The target is a viral nonstructural protein, or possibly one domain of it.

Target sequence: MKYFVFAIRDAKVGFMAPTVEQNAPSAVRNFEHAVQNSFSLMNSHPGDYDLYQIGTFDSDSGEIEKQLPEHLCSASDIVR

Starting nanobody, numbered sequentially along the chain: EVQLVESGGGLVQAGGSLRLSCVASGITISDHLMAWYRQPPGNERDWVATILDTRTFYADSVKGRFTVSRDNAKNTLYLQMNSLEPEDTATYYCWDLDEDIWGQGTLVTVSS

Folding the sequences together gives this model.
Amino acid sequence: MKYFVFAIRDAKVGFMAPTVEQNAPSAVRNFEHAVQNSFSLMNSHPGDYDLYQIGTFDSDSGEIEKQLPEHLCSASDIVR
Amino acid sequence: EVQLVESGGGLVQAGGSLRLSCVASGITISDHLMAWYRQPPGNERDWVATILDTRTFYADSVKGRFTVSRDNAKNTLYLQMNSLEPEDTATYYCWDLDEDIWGQGTLVTVSS
Repeated sequence: MKYFVFAIRDAKVGFMAPTVEQNAPSAVRNFEHAVQNSFSLMNSHPGDYDLYQIGTFDSDSGEIEKQLPEHLCSASDIVR
Repeated sequence: EVQLVESGGGLVQAGGSLRLSCVASGITISDHLMAWYRQPPGNERDWVATILDTRTFYADSVKGRFTVSRDNAKNTLYLQMNSLEPEDTATYYCWDLDEDIWGQGTLVTVSS
């Protein structure tokens, strides 16, 4: 089964630890939920955080393939 | 029966516009996570846009040119495509992620 690898980029630090989701819309929904958490830095500093797709993961072979990071959304589009 | 039916595709010259429709039947899509995908000839399906409640999200390649919207009264998802480029040529699919159903697709061909 093919999964996609996602990571949030913190403009001050760099990419955070990646996660794996089956598709981009699911990753966006999970990101939106995390950004709306009023205790998170993404809620209080949304201009610093963006979600990217950075690769694929094949659950049958265990192979990971990198890709050029593709921007999916900004935390500032969620908090406003 | 539950289905999504896309329409509005066709042949258009570069710089032109099209509006795609995805009409849902057998389900109500008003609060569903919905997306548009496209499959260029000989390639995999690529994410285009997502709508979650009233918020919309776009792939970089279409940001500023495409707009996704939803008309709850008509149970219909739309994709307004402006400033079309030959690279936008693809079959466009709508996807209801909450029900895990796809439409049949509608072909968009952008000529130079």

Every structure here, and every gain, loss or lack of change in binding, is estimated by computation rather than measured.

The starting nanobody is our first template, and its CDR3 residue Leu97 rests against Pro25 in a target helix. What happens if we change Leu97 to Ala?

Result: This substitution is predicted to diminish binding, and the mutant has no reliable binding pose. Alanine is probably too short to cover the proline ring.

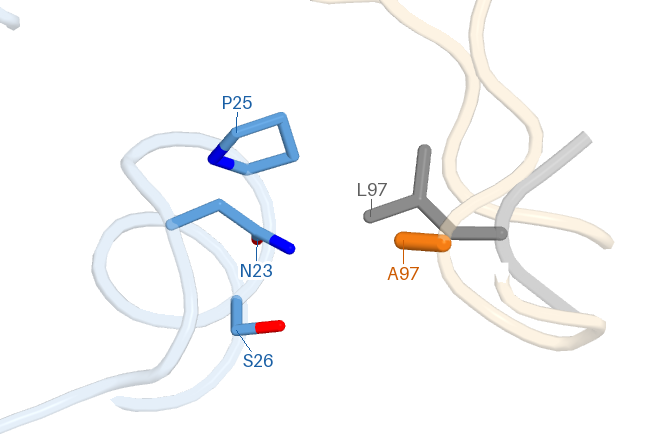
Leu97 to Ala near target Asn23, Pro25 and Ser26, with the old side chain in gray, the new one in orange and the target's residues in blue. Dashes in these pictures mark polar contacts in a single prediction; a bond that most other predictions lack is treated as absent in the text.

In CDR2, Leu52 lies against Arg29 and Glu32 of the same target helix. How does Leu52 to Asp fare?

Result: Predicted binding is greatly diminished, with no dependable pose. Aspartate could in principle pair with the arginine, but repulsion from the glutamate may outweigh that.

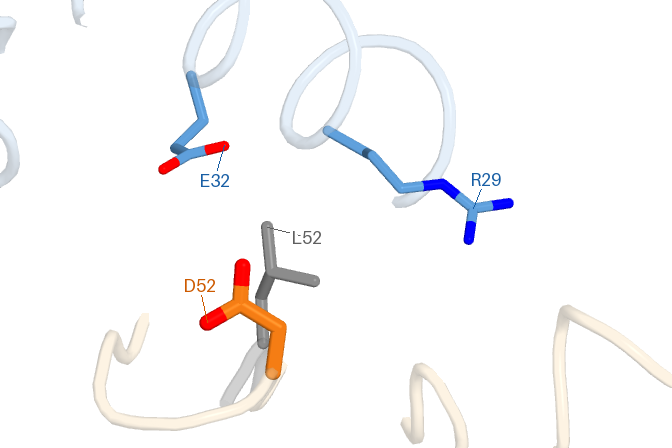
Leu52 to Asp, overlaid on the template's pose, with target Arg29 and Glu32.

The nanobody's Ala35, in CDR1, also touches the target's Pro25. What does Ala35 to Val do?

Result: It is predicted to diminish binding sharply, and the mutant cannot be placed with confidence. Valine's two extra methyl groups may crowd a spot that is already snug.

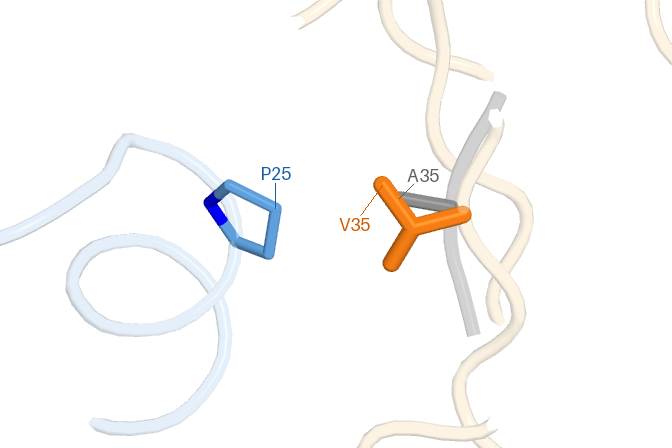
Ala35 to Val beside target Pro25.

Phe57 in CDR2 sits on a hydrophobic patch formed by the target's Val28, Cys73 and Ile78. What is the effect of Phe57 to Asp?

Result: Binding is predicted to be far weaker, and the pose becomes uncertain. A small, charged side chain would cover little of this patch and be costly to bury there.

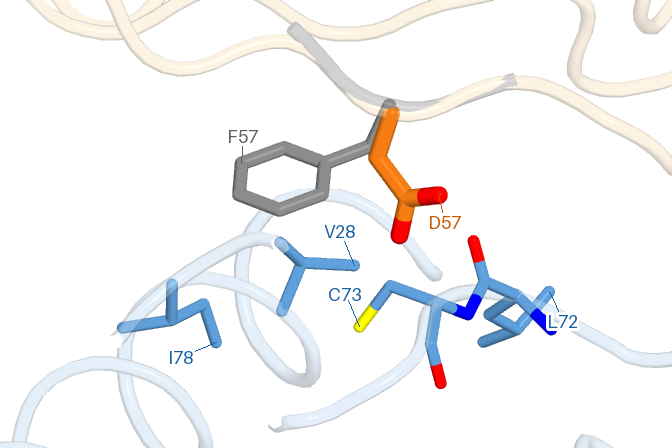
Phe57 to Asp, overlaid on the template's pose, with target Val28, Leu72, Cys73 and Ile78.

Asp98 in CDR3 forms a salt bridge with the target's Arg29. What follows from Asp98 to Gly?

Result: The substitution is predicted to diminish binding severely, leaving no convincing pose. Glycine cannot pair with the arginine and may also loosen the loop, so both effects could contribute.

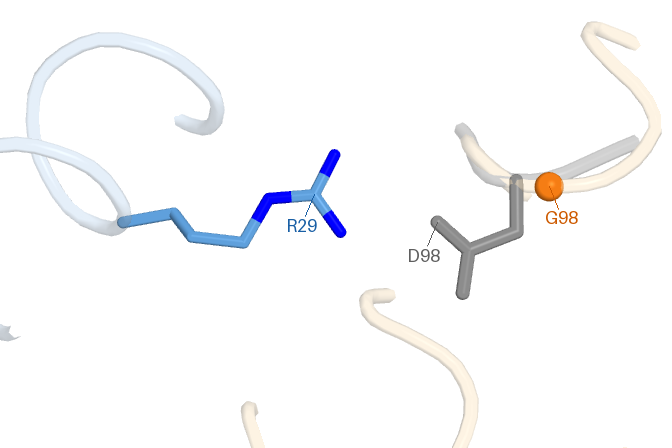
Asp98 to Gly, overlaid on the template's pose, with target Arg29.

Back at the nanobody's Ala35, which touches target Pro25, how does Ala35 to Glu compare?

Result: Predicted binding is greatly diminished, and no clear pose emerges. Glutamate brings bulk and charge to a nonpolar contact. Since valine also fares badly, limited room is the simplest shared explanation.

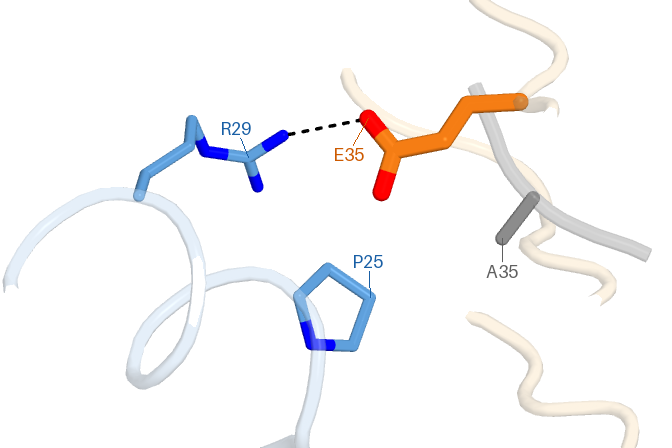
Ala35 to Glu with target Pro25 and Arg29.

Leu33 in CDR1 nestles against the target's Pro25 and Arg29. What comes of Leu33 to Tyr?

Result: This mutant is predicted to bind far less well and lacks a trustworthy pose. The long, rigid ring may not fit where leucine meets the helix.

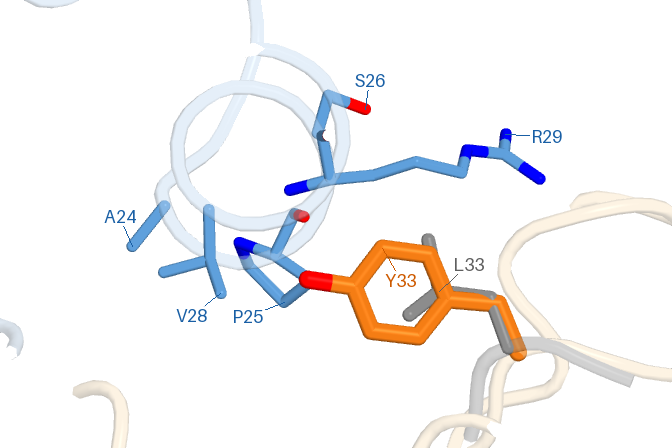
Leu33 to Tyr, overlaid on the template's pose, with target Ala24, Pro25, Ser26, Val28 and Arg29.

Asp100 in CDR3 makes no consistent contact with the target. What does Asp100 to Asn do?

Result: It is predicted to diminish binding greatly, and the pose is no longer reliable. The contacts do not explain this, though the aspartate might help hold CDR3 in shape.

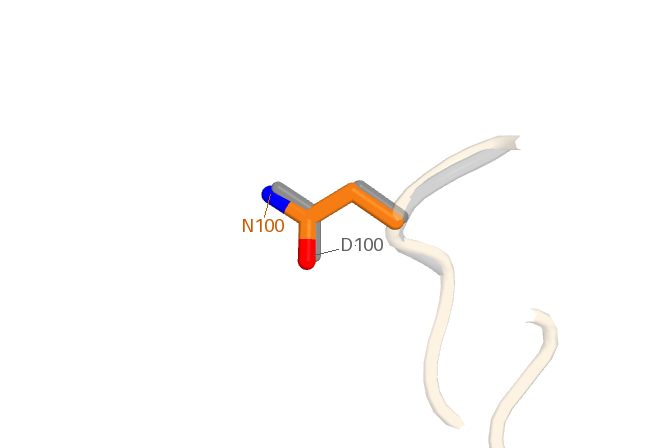
Asp100 to Asn, overlaid on the template's pose, with no target residue close enough to draw.

Tyr58 in CDR2 only grazes His71 and Leu72 on a target strand. How does Tyr58 to Thr turn out?

Result: Predicted binding is essentially unchanged. Threonine still brushes target Leu72, while the nanobody's Asp53 comes near the similarly charged target Glu32. The tyrosine ring seems to add little, and the template keeps it.

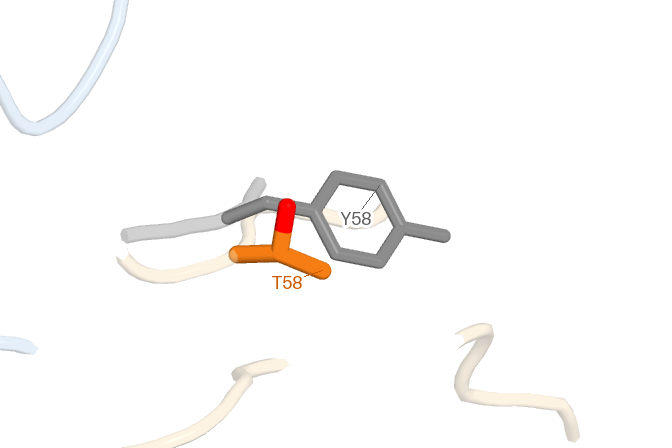
Tyr58 to Thr, with no target residue close enough to draw.

At that same light contact with target His71 and Leu72, what about Tyr58 to Asp?

Result: This too is predicted to leave binding about the same, so the template stands. Aspartate just skims target Leu72. The position probably lies far enough toward the rim to tolerate a charge.

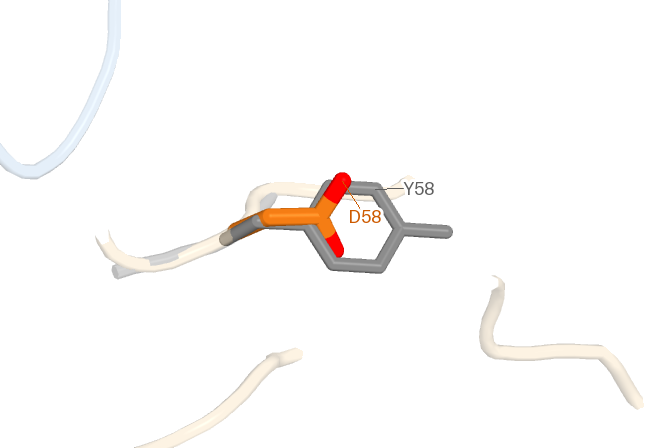
Tyr58 to Asp, with no target residue near enough to show.

The nanobody's Phe57 covers target Val28, Cys73 and Ile78. What happens with Phe57 to Leu, which keeps the side chain hydrophobic?

Result: The change is predicted to diminish binding heavily, with no well-defined pose. Hydrophobicity alone appears insufficient, and spanning this patch may take a broad, flat ring.

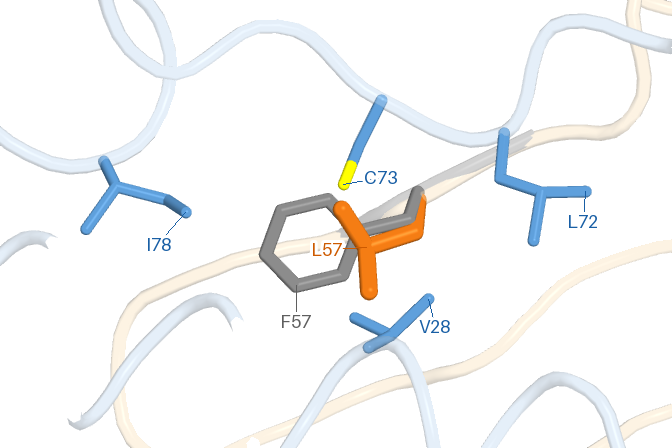
Phe57 to Leu, overlaid on the template's pose, with target Val28, Leu72, Cys73 and Ile78.

Thr50 in CDR2 is another residue that leans on the target's Pro25. What is the effect of Thr50 to Ile?

Result: It is predicted to boost binding, and this mutant becomes the template. Ile50 keeps the proline contact and also reaches target Val28. Isoleucine branches like threonine but is longer and has no hydroxyl, which likely suits this nonpolar surface.

Nearby, the nanobody's Trp47 loses its contact with target Pro25 and gains a hydrogen bond to target Glu70. Framework residue Asp46 also approaches that glutamate despite their shared negative charge.

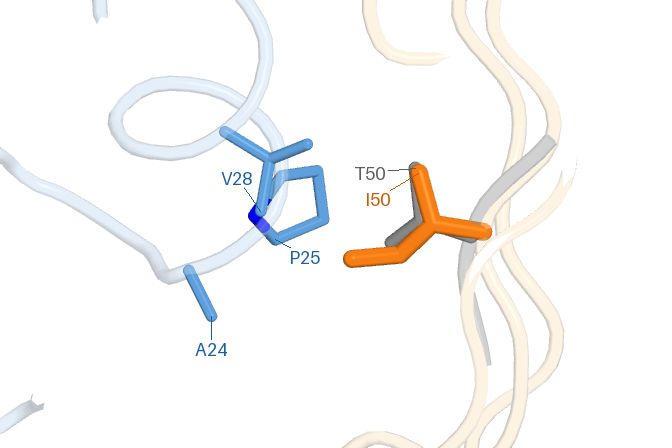
Thr50 to Ile with target Ala24, Pro25 and Val28.

With Ile50 in place, the nanobody's Phe57 still rests on target Val28, Cys73 and Ile78. How does Phe57 to Leu fare in this template?

Result: Once more, predicted binding is greatly diminished and the pose is uncertain. The added packing from Ile50 does not seem to make up for losing the ring.

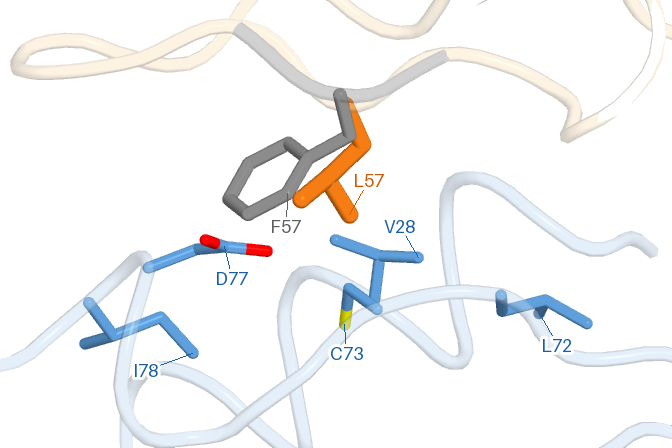
Phe57 to Leu, overlaid on the template's pose, with target Val28, Leu72, Cys73, Asp77 and Ile78.

The nanobody's Leu33 contacts target Pro25 and Arg29. What does Leu33 to Ile, a swap between isomers, do?

Result: It is predicted to diminish binding sharply, and no reliable pose is found. Isoleucine has the same size but branches closer to the backbone, so shape appears to matter here.

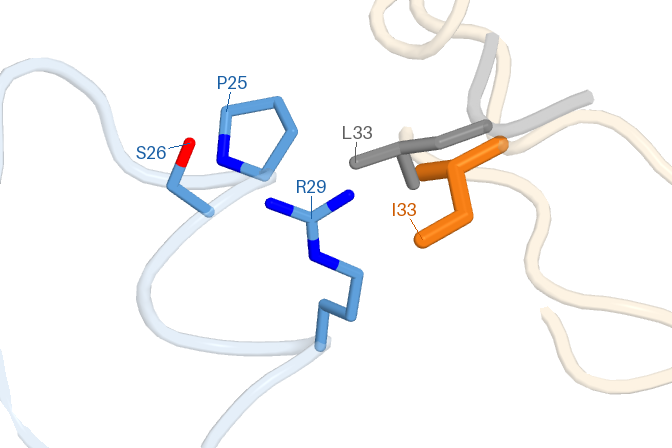
Leu33 to Ile with target Pro25, Ser26 and Arg29.

Returning to the nanobody's Leu52, which lies against target Arg29 and Glu32, what comes of Leu52 to Thr?

Result: The substitution is predicted to boost binding and joins Ile50 in the template. Thr52 still touches both target residues and adds a hydrogen bond to Glu32. The nanobody's Thr54 also hydrogen-bonds to this glutamate, and its Arg55 packs against it. Meanwhile, Asp53 in CDR2 comes near the glutamate's like charge, and framework Trp47 loses its bond to target Glu70.

Threonine probably suits this charged stretch because it offers a hydrogen bond donor while preserving the packing, without aspartate's negative charge.

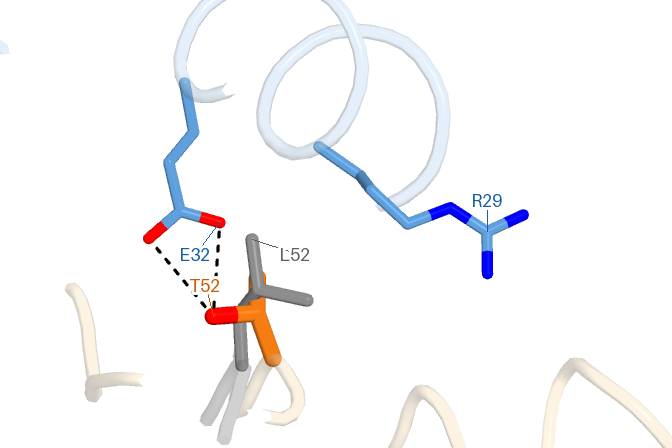
Leu52 to Thr with target Arg29 and Glu32.

The template still has Leu33 against the target's Pro25 and Arg29. What about Leu33 to Ala?

Result: Predicted binding is diminished by a wide margin, with no dependable pose. A single methyl group likely leaves a gap against the helix.

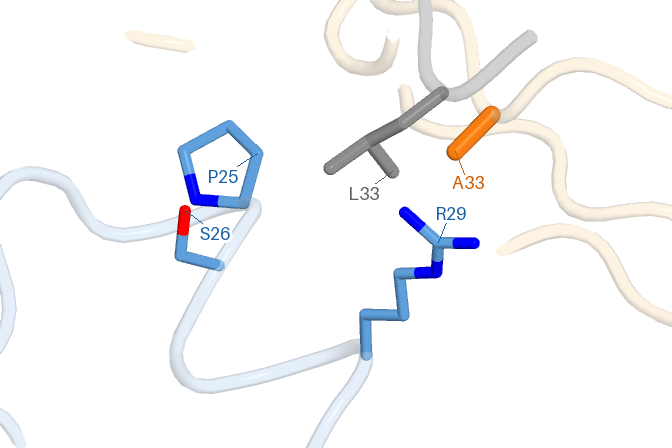
Leu33 to Ala with target Pro25, Ser26 and Arg29.

At the same contact with target Pro25 and Arg29, how does Leu33 to Tyr behave now that the template carries Ile50 and Thr52?

Result: It is again predicted to diminish binding greatly, and the mutant cannot be placed reliably. Larger, smaller and differently branched side chains all fare poorly, suggesting a close fit to leucine.

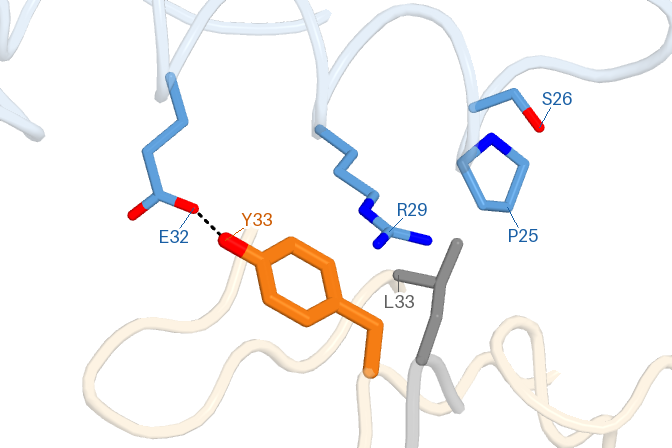
Leu33 to Tyr with target Pro25, Ser26, Arg29 and Glu32.

The nanobody's Thr52 touches target Arg29 and Glu32 and hydrogen-bonds to the latter. What happens with Thr52 to His?

Result: Histidine is predicted to diminish binding, so threonine stays. His52 keeps the packing and hydrogen bond with target Glu32 but loses target Arg29, and the nanobody's Ile50 slips off target Val28.

In CDR3, Trp95 gains contact with target Pro25 and Leu97 with target Arg29. The nanobody's Asp46 and Asp53 also move away from the target's glutamates, yet these shifts evidently do not compensate. The bulkier ring may nudge CDR2 out of its closer fit.

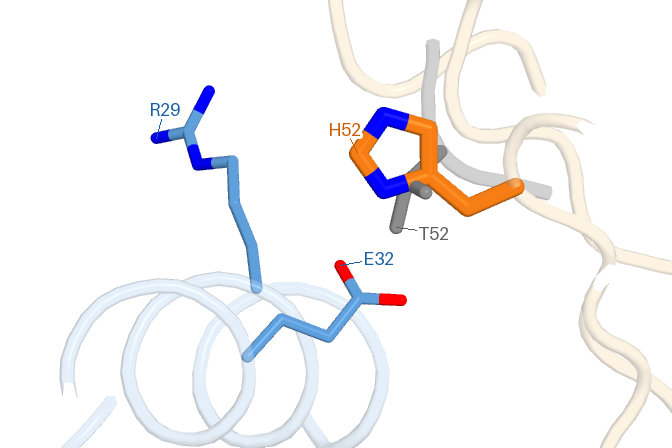
Thr52 to His with target Arg29 and Glu32.

Leu97 in CDR3 rests on the target's Pro25. What does Leu97 to Val do?

Result: This substitution is predicted to boost binding and is carried forward. Val97 maintains the proline contact, and the nanobody's Trp95 now packs there too. Framework Trp47 regains its hydrogen bond to target Glu70. Valine may be compact enough to let the tryptophan in CDR3 approach while still covering the proline, which alanine, tried in the starting nanobody, probably cannot do.

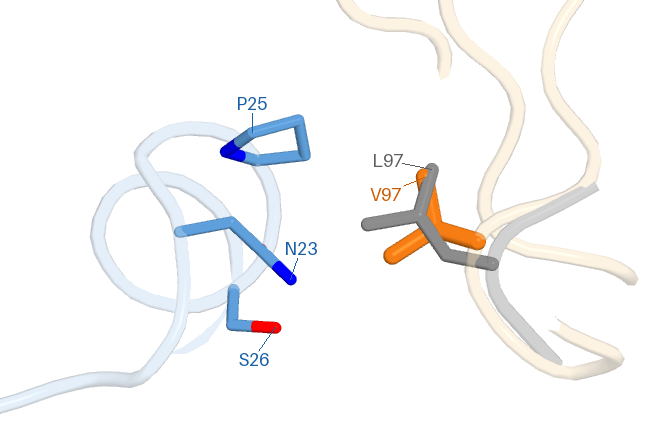
Leu97 to Val with target Asn23, Pro25 and Ser26.

The best design overall combines Thr50 to Ile, Leu52 to Thr and Leu97 to Val. It is predicted to bind far better than the starting nanobody, and its interface is modelled with confidence.

Final sequence: EVQLVESGGGLVQAGGSLRLSCVASGITISDHLMAWYRQPPGNERDWVAIITDTRTFYADSVKGRFTVSRDNAKNTLYLQMNSLEPEDTATYYCWDVDEDIWGQGTLVTVSS

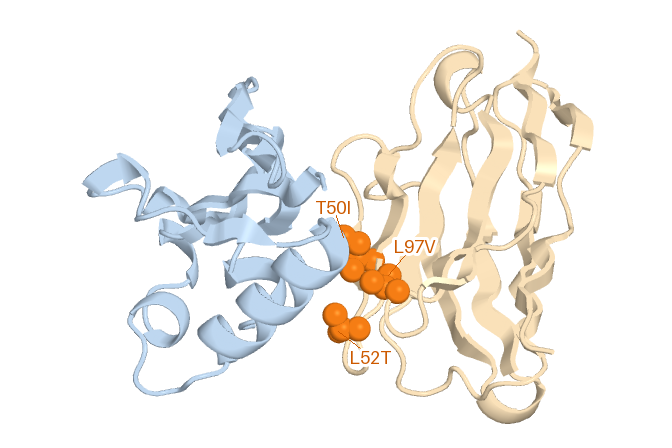
The whole final complex, with the target in pale blue, the nanobody in pale orange and the side chains that differ from the start as orange spheres.

For this target, the predictions favor a closely fitted nonpolar surface around its Pro25, supplied by the nanobody's Leu33, Tyr37, Ile50, Trp95 and Val97. Nanobody position 33 prefers leucine, position 50 benefits from isoleucine reaching target Val28, and position 97 does best with valine among the residues tried. The target's Val28, Cys73 and Ile78 patch favors the aromatic ring of the nanobody's Phe57.

The target's charged residues call for polar partners. Its Arg29 pairs with the nanobody's Asp98, while its Glu32 takes hydrogen bonds from Thr52 and Thr54 and a salt bridge from Arg55, all in CDR2. In the final model, framework residues Trp47, Asp60 and Lys63 add polar contacts with target Glu70, His71 and Asp77, respectively, though none is tested by substitution.

On the nanobody, the predictions argue against enlarging Ala35, reshaping Leu33, shrinking Phe57, trimming position 97 to alanine, or placing aspartate or histidine at 52. They also favor keeping both Asp98 and Asp100, even though the latter has no steady target contact. Position 58, at the rim, appears to leave room for choice.